Q: The starting design is a 65-residue minibinder, and its target is the MGS-like domain of the carbamoyl phosphate synthase large chain from Rubrobacter xylanophilus.

Target: QRLPESGRVYVSVADRDKRAAVLIARGFADLGFEVLASEGTAGVLRNNGLPAAVVPKIGEGGEDVLGLIERGGVDLIVNTPWGRGSRTDGYLIRRKALMHRVPCITTLAGAAAALQGIEARIRGETRRVHSLQDLYAART

Starting design: SIEEEIREIVQTIAELKRFLAAQVEGALESGGRRRRRHVFFAEVALNDLSTTFGFLREALEELAQ

In silico complex, binder last:
């Protein structure tokens, strides 16, 4: 219900997730989303023929993902954990997204579910309402 | 805190299990390309679960210290 149907999606995933992320990010691009990514993720996406704008790492200069969230420059975030020890960046991203009401998805299965839900809504297809009904029910 | 992390990890596992079950059910109810897509997403969920189980194991080790 609160997932955007278009806009800009930021994708930053752990190395182990990068292959599956290509398929998911391509799904978002096919729906018309502009794909933004961290450097390592963007490299993999580009090597697979998917345009992706690189967003600098937090603290490396220029506008990073936190700045994008603050100014409304990103509508959806897919950020899988880089192990537990790299909590600083992921925690900052999730907290900033929450404060600015940007949906932040932390598993690839969650990103796939979001993609499926958005696809169904855009095509006007409500026949598979289990995900949407679950989202509404979880609202309470 | 480590306790909050553990609770979040457990909630993530529950969500992954629900998603996996839905994909497996979809695969059993369909064929052809639709079945292949369901199986692909089931595999994604299994990979997420494997990773998340590892996170939980590490967190529990920290809790026990």
């Amino acid at each position: 219900q609160r997932l955007p149907e278009s806009g800009r999606v930021y994708v930053s995933v752990a190395d182990r997730d990068k292959r599956a992320a290509v398929l998911i990010a391509r799904g978002f691009a096919d729906l018309g989303f502009e794909v933004l990514a961290s450097e390592g993720t963007a490299g993999v996406l580009r090597n697979n023929g998917l345009p992706a704008a690189v967003v600098p790492k937090i603290g490396e200069g220029g506008e990073d993902v936190l700045g994008l969230i603050e100014r409304g420059g990103v509508d959806l975030i897919v950020n899988t954990p880089w192990g537990r020890g790299s909590r600083t960046d992921g925690y900052l991203i999730r907290r900033k997204a929450l404060m600015h009401r940007v949906p932040c998805i932390t598993t690839l299965a969650g990103a796939a579910a979001a993609l499926q839900g958005i696809e169904a809504r855009i095509r006007g297809e409500t026949r598979r309402v289990h995900s949407l009904q679950d989202l509404y029910a979880a609202r309470t | 805190s480590i306790e909050e992390e553990i609770r979040e990890i457990v909630q993530t596992i529950a969500e992954l299990k629900r998603f996996l079950a839905a994909q497996v059910e979809g695969a059993l109810e369909s064929g052809g390309r639709r079945r292949r897509r369901h199986v692909f997403f089931a595999e994604v969920a299994l990979n997420d679960l494997s990773t998340t189980f590892g996170f939980l194991r590490e967190a529990l080790e920290e809790l026990a210290q």

How does this binder sit on the target?

A: It has two helices, and the predictions give it no reliable placement. All structures and outcomes described here are computed, not measured in a laboratory.

Q: Each replacement is made in the binder, on the best design so far. What does valine 44 to leucine do?

A: Val44, in the second helix, has no contacts that can be trusted. The variant scores above the start and is carried forward. Leu44 rests against the target's Leu108, so its extra reach probably helps seat the helix on a hydrophobic patch.

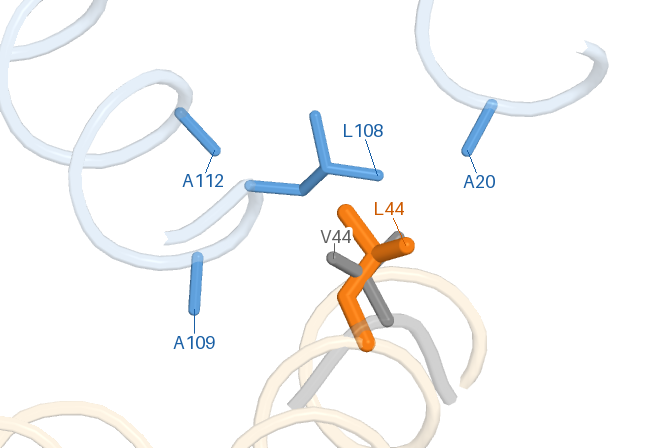
Valine 44 to leucine, with the old side chain gray, the new one orange, and target residues Ala20, Leu108, Ala109 and Ala112 blue. Here and below, any dashes link polar atoms that lie close in one sampled model; the text goes by what most predictions agree on, which may be fewer bonds.

Q: What about phenylalanine 55 to histidine?

A: Phe55, further along that helix, grazes the target's loop at Trp82, Gly83 and Arg84. This variant scores far below the best design so far. The binder loses its defined placement, perhaps because a smaller, more polar ring covers the loop poorly.

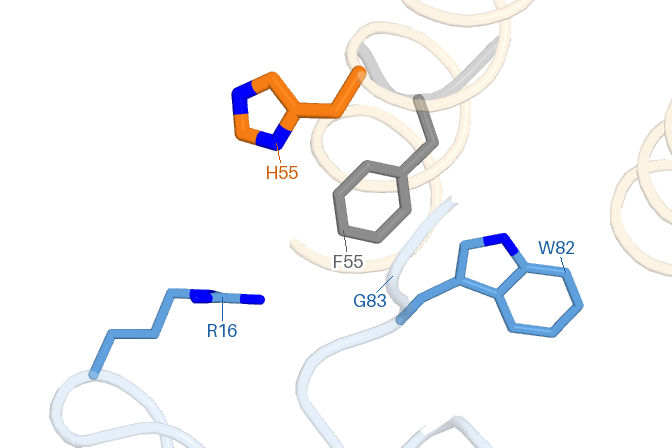
Phenylalanine 55 to histidine, overlaid on the earlier pose, with target Arg16, Trp82 and Gly83.

Q: And serine 50 to glutamate?

A: Ser50, in the second helix, makes no consistent contact with the target. The variant scores above the best design so far, so Glu50 is kept alongside Leu44. The glutamate has no regular partner either, and contacts do not explain the gain. One possibility is that glutamate favors a helix more than serine does.

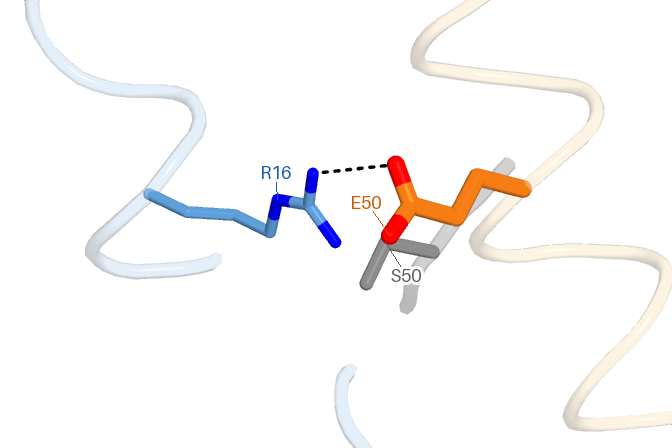
Serine 50 to glutamate, with target Arg16.

Q: How does alanine 45 to isoleucine fare?

A: Ala45, in the second helix, just brushes the target's Ala109. With isoleucine, the design scores far below the best so far. No dependable pose emerges, which suggests that a bulky, branched side chain does not fit where the helix approaches the target.

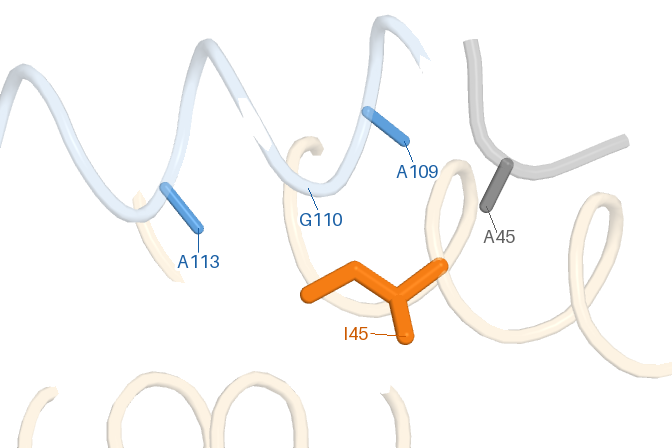
Alanine 45 to isoleucine, with target Ala109, Gly110 and Ala113.

Q: What happens with glutamate 58 to methionine?

A: Glu58, late in the second helix, lightly touches the target's Arg84. The replacement scores far below the best design so far and leaves the binder's position uncertain. A negative charge near that arginine may matter even with little direct contact.

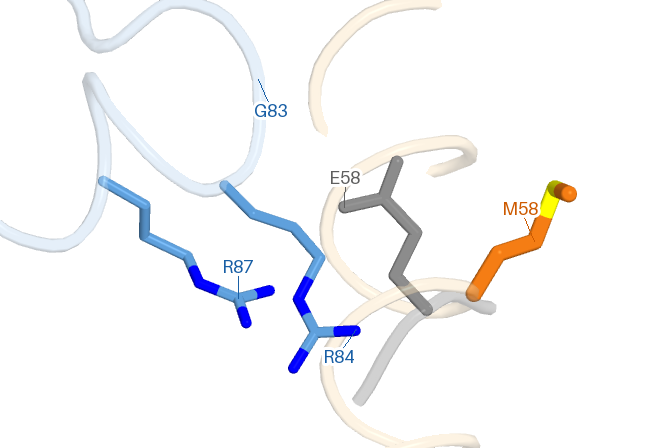
Glutamate 58 to methionine, overlaid on the earlier pose, with target Gly83, Arg84 and Arg87.

Q: And serine 1 to tyrosine?

A: Ser1 precedes the first helix and has no lasting target contact. This variant scores below the best design so far. Tyr1 does pack against target Tyr91, and salt bridges appear from binder Glu5 to target Arg94 and from binder Glu62 to target Arg87, which Glu5 also touches. These gains leave the decline unexplained: more contacts need not mean a better design.

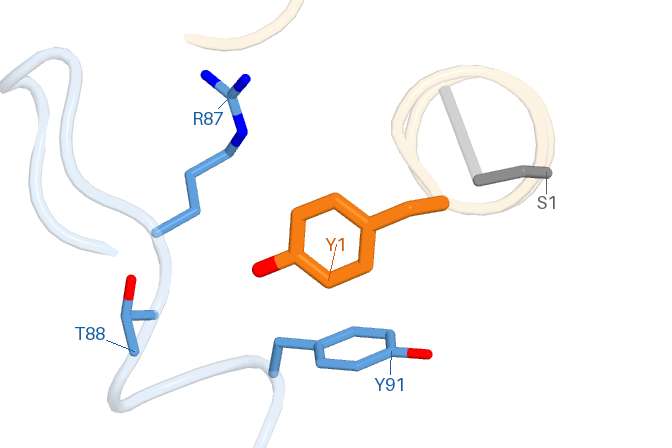
Serine 1 to tyrosine, with target Arg87, Thr88 and Tyr91.

Q: What does threonine 52 to arginine do?

A: Thr52, in the second helix, has no regular partner on the target. The variant scores far above the best design so far, and Arg52 joins Leu44 and Glu50. It forms hydrogen bonds with both the backbone and the side chain of target Thr106, probably reaching where threonine is too short to go. The binder also shifts, bringing its Leu44 against target Ile24 and its Asp48 near the like-charged target Asp17.

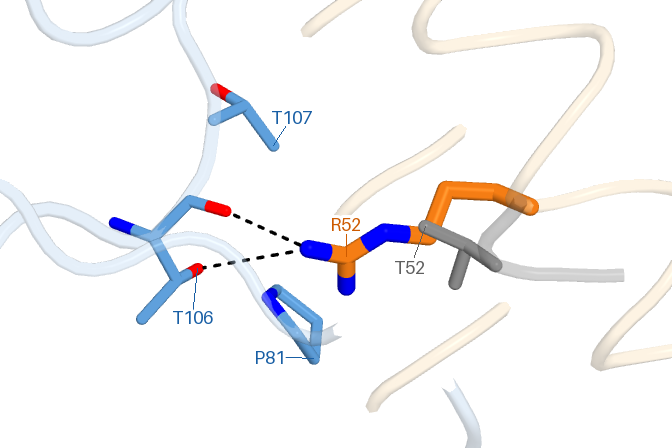
Threonine 52 to arginine, with target Pro81, Thr106 and Thr107.

Q: How about glutamine 23 to glutamate?

A: Gln23, in the first helix, forms a hydrogen bond with the target's Gln116. Glutamate scores far below the best design so far, and the binder no longer has a clear pose. The two side chains are similar in shape, so the likely cause is the added charge or the loss of the amide's hydrogen-bond donor.

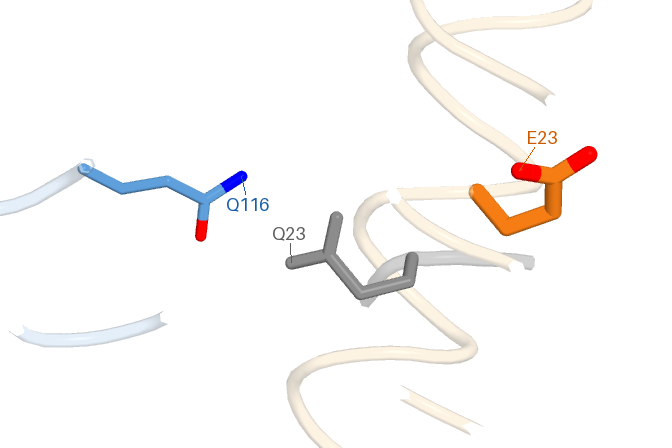
Glutamine 23 to glutamate, overlaid on the earlier pose, with target Gln116.

Q: And aspartate 48 to glutamate?

A: Asp48, midway along the second helix, lies near target Asp17, rests on target Thr107 and hydrogen-bonds to the backbone of target Leu108 and Ala109. The variant scores far below the best design so far. Glu48 keeps those contacts and adds packing against Leu108, but binder Leu44 leaves target Ile24. Binder Arg52 loses its bond to the side chain of target Thr106 while gaining contact with target Pro81. The extra carbon seems to preserve the local bonds at the neighbors' expense.

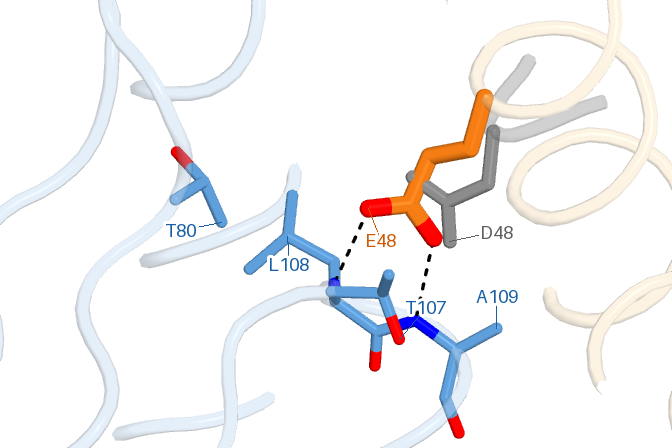
Aspartate 48 to glutamate, with target Thr80, Thr107, Leu108 and Ala109.

Q: What comes of glutamate 62 to tyrosine?

A: Glu62, near the end of the second helix, makes a salt bridge with the target's Arg84. This one scores far below the best design so far. It cannot be placed reliably, plausibly because a neutral ring cannot replace the charge pairing.

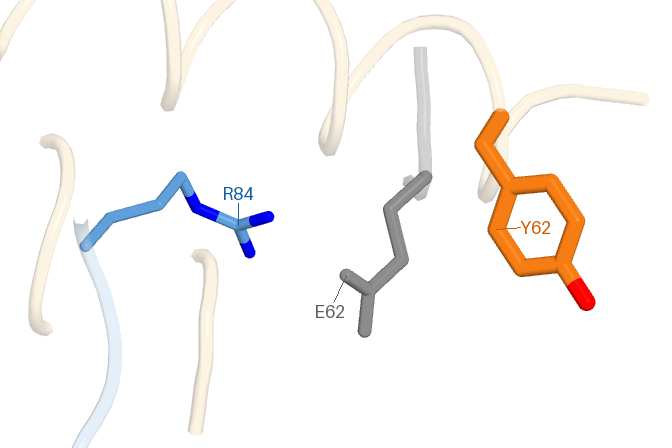
Glutamate 62 to tyrosine, overlaid on the earlier pose, with target Arg84.

Q: And glutamate 5 to leucine?

A: Glu5 forms a salt bridge with target Arg84 from the first helix. With leucine there, the variant scores below the best design so far. The binder's Leu5, Ile9, Arg52 and Phe55 all gather against target Trp82, while Phe55 leaves target Pro81, Gly83 and Arg84. The new packing apparently does not repay the loss of the salt bridge and the ring's former seat.

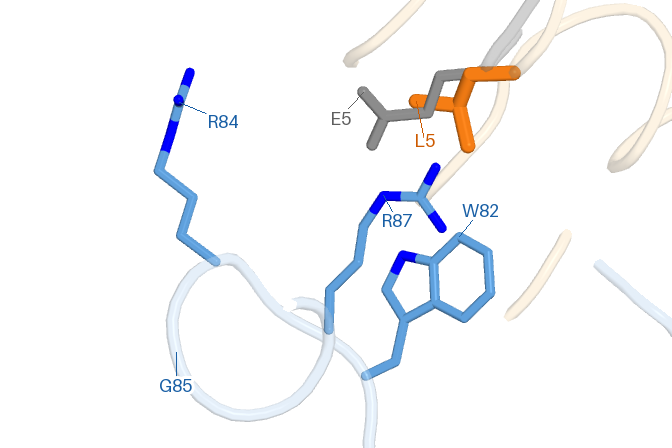
Glutamate 5 to leucine, with target Trp82, Arg84, Gly85 and Arg87.

Q: What about leucine 44 to phenylalanine?

A: Leu44 now nestles among the target's Ile24, Leu108 and Ala109. Phenylalanine scores far below the best design so far, with no trustworthy pose. Taken with the valine result, this suggests a site of limited size, which leucine fills and a rigid ring crowds.

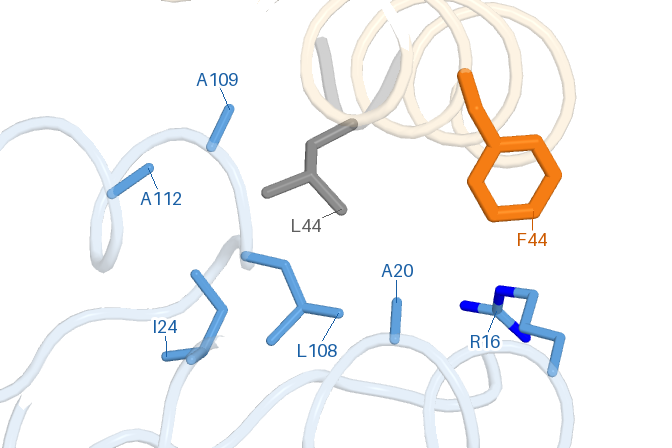
Leucine 44 to phenylalanine, overlaid on the earlier pose, with target Arg16, Ala20, Ile24, Leu108, Ala109 and Ala112.

Q: How does phenylalanine 55 to leucine fare?

A: In the current pose, Phe55 lies against target Pro81, Gly83 and Arg84. The variant scores below the best design so far. Leu55 holds on to Gly83 and Arg84 but misses Pro81, so a smaller hydrophobic side chain appears to do only part of the ring's job.

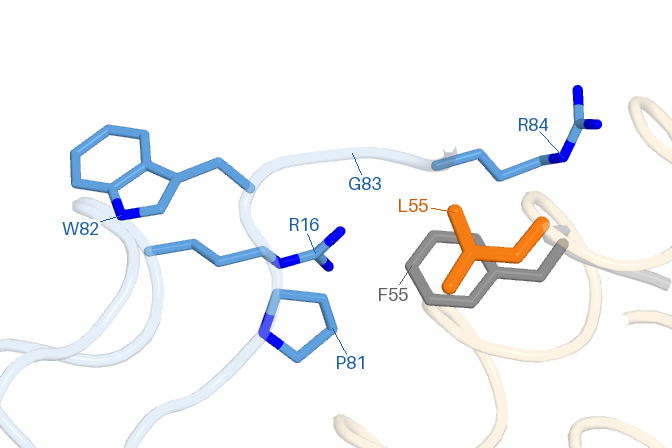
Phenylalanine 55 to leucine, with target Arg16, Pro81, Trp82, Gly83 and Arg84.

Q: And phenylalanine 55 to tryptophan?

A: Starting from the same Phe55 contacts on the target loop, this replacement scores far below the best design so far. Trp55 touches only target Pro81, and the binder moves. Its Phe19 leaves target Ala112, its Phe40 leaves target Ala20, and its Gln23 loses the bond to target Gln116. Making room for the larger ring probably disturbs the distant end of the interface.

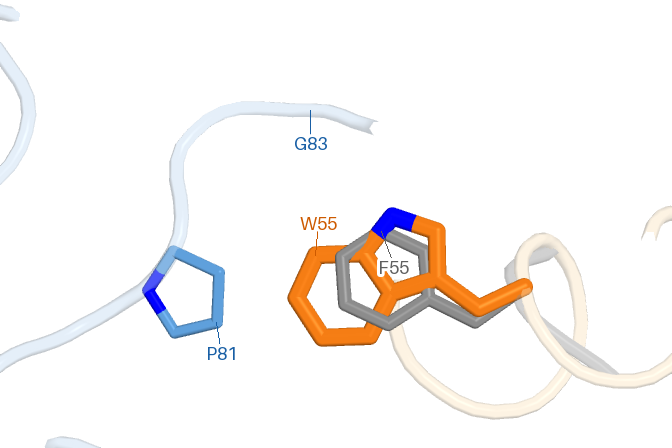
Phenylalanine 55 to tryptophan, with the old binder overlaid on the new pose beside target Pro81 and Gly83.

Q: What does glutamate 58 to aspartate do?

A: Glu58 now leans on the target's Arg84. The variant scores about level with the best design so far, and Glu58 stays. Asp58 only skims the arginine, while binder Ala59 comes to rest against it. Given the methionine result, negative charge seems more important here than length.

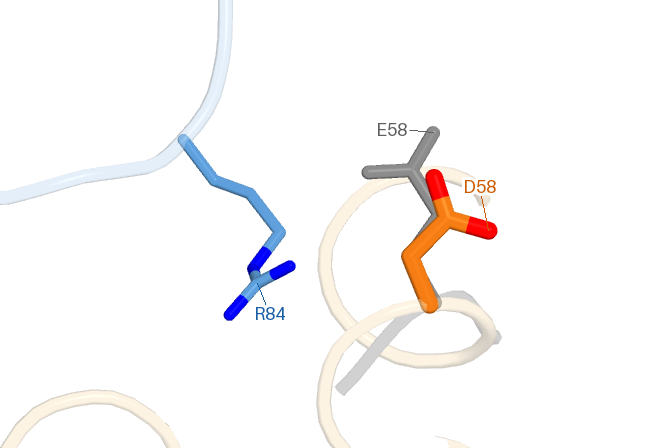
Glutamate 58 to aspartate, with target Arg84.

Q: How about arginine 52 to isoleucine?

A: Arg52 hydrogen-bonds to the backbone and side chain of target Thr106. Isoleucine scores far below the best design so far and yields no settled pose. Like threonine it is short and branched, and its side chain cannot form hydrogen bonds, so this position likely needs both reach and a polar tip.

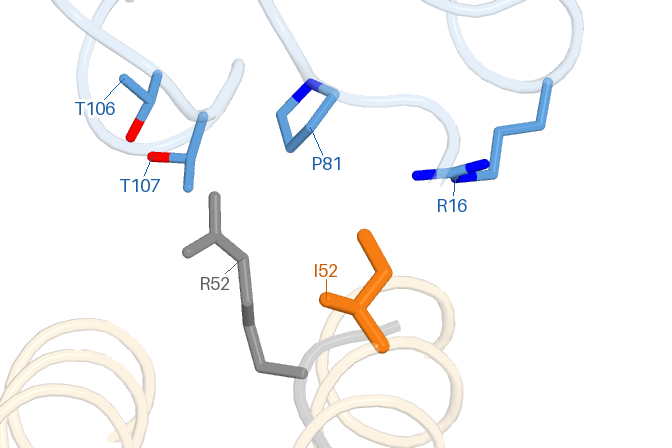
Arginine 52 to isoleucine, overlaid on the earlier pose, with target Arg16, Pro81, Thr106 and Thr107.

Q: And arginine 37 to serine?

A: Arg37, early in the second helix, forms a salt bridge with the target's Glu119. The variant scores far below the best design so far. Ser37 finds no steady partner and the pose changes, separating binder Glu5 from target Arg84 and binder Leu44 from target Ile24 and Ala109. The original charge pair may keep the whole binder aligned.

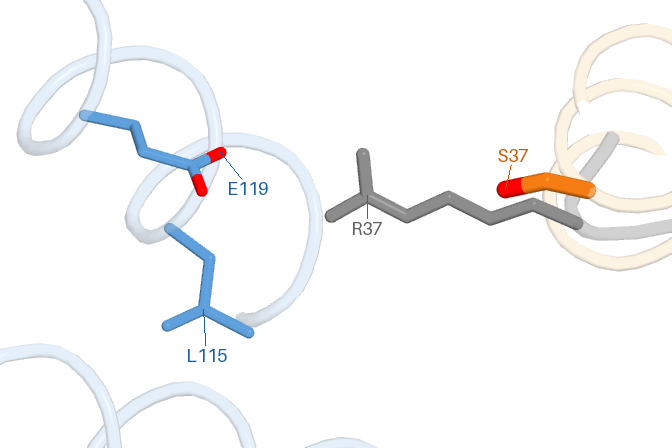
Arginine 37 to serine, with target Leu115 and Glu119.

Q: What happens with alanine 59 to phenylalanine?

A: Ala59, in the second helix, makes glancing contact with target Arg84. This replacement scores below the best design so far. Phe59 reaches target Arg87, but the binder's Glu5, Phe55 and Glu58 all lose their hold on Arg84. The ring probably displaces that arginine from its partners.

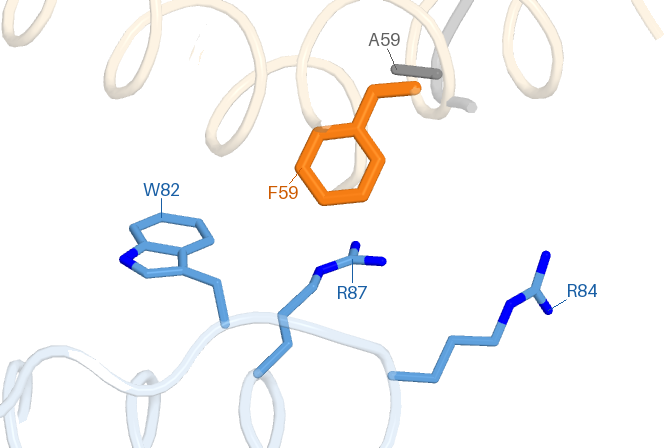
Alanine 59 to phenylalanine, with target Trp82, Arg84 and Arg87.

Q: And phenylalanine 55 to glutamine?

A: Phe55 covers target Pro81, Gly83 and Arg84. With glutamine, the variant scores far below the best design so far. Gln55 merely brushes target Trp82, and moving binder Asp48 away from the like-charged target Asp17 does not rescue the design. As with histidine, a polar side chain seems a poor match for this surface.

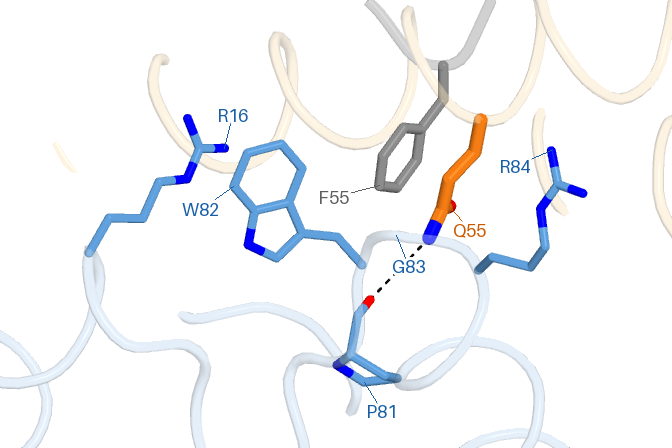
Phenylalanine 55 to glutamine, with target Arg16, Pro81, Trp82, Gly83 and Arg84.

Q: Which design is best overall?

A: It is the one combining valine 44 to leucine, serine 50 to glutamate and threonine 52 to arginine. It scores far above the start, and its interface is predicted with confidence.

Final design: SIEEEIREIVQTIAELKRFLAAQVEGALESGGRRRRRHVFFAELALNDLETRFGFLREALEELAQ

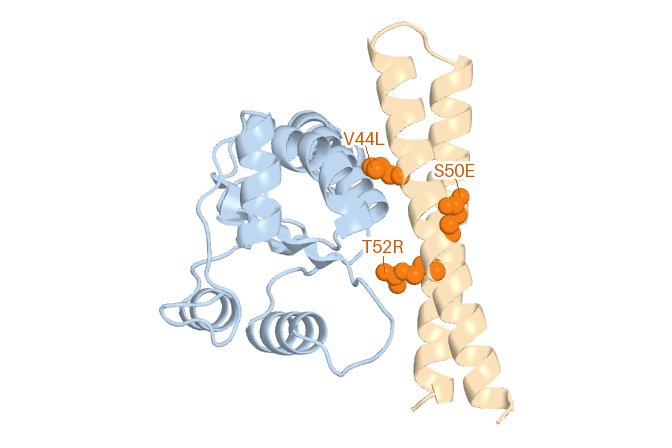
The final complex, with the target pale blue, the binder pale orange, and side chains that differ from the start as orange spheres.

Q: What does this target want from a binder?

A: The predictions favor a closely fitted hydrophobic face. Binder Leu44 suits the patch at target Ile24, Leu108 and Ala109, and binder Phe55 suits the target loop from Pro81 to Arg84. The binder's Leu16, Phe19, Phe40 and Phe41 add packing, and its Thr51 bonds to target Arg16, though no variant tests these.

They also favor precise hydrogen bonding: a short aspartate at binder position 48 for the target backbone at Leu108 and Ala109, a long arginine at 52 for target Thr106, and a neutral glutamine at 23 for target Gln116. Complementary charges flank these, with binder Arg37 facing target Glu119 and acidic residues at binder positions 5, 58 and 62 around target Arg84. Binder Glu50 is favored without a consistent contact.

The predictions argue against removing those charges, lengthening the binder's Asp48, enlarging its Leu44, Ala45 or Ala59, or making its Phe55 smaller, larger or polar. Here, new contacts won at the expense of established ones tend to score below the arrangement they replace.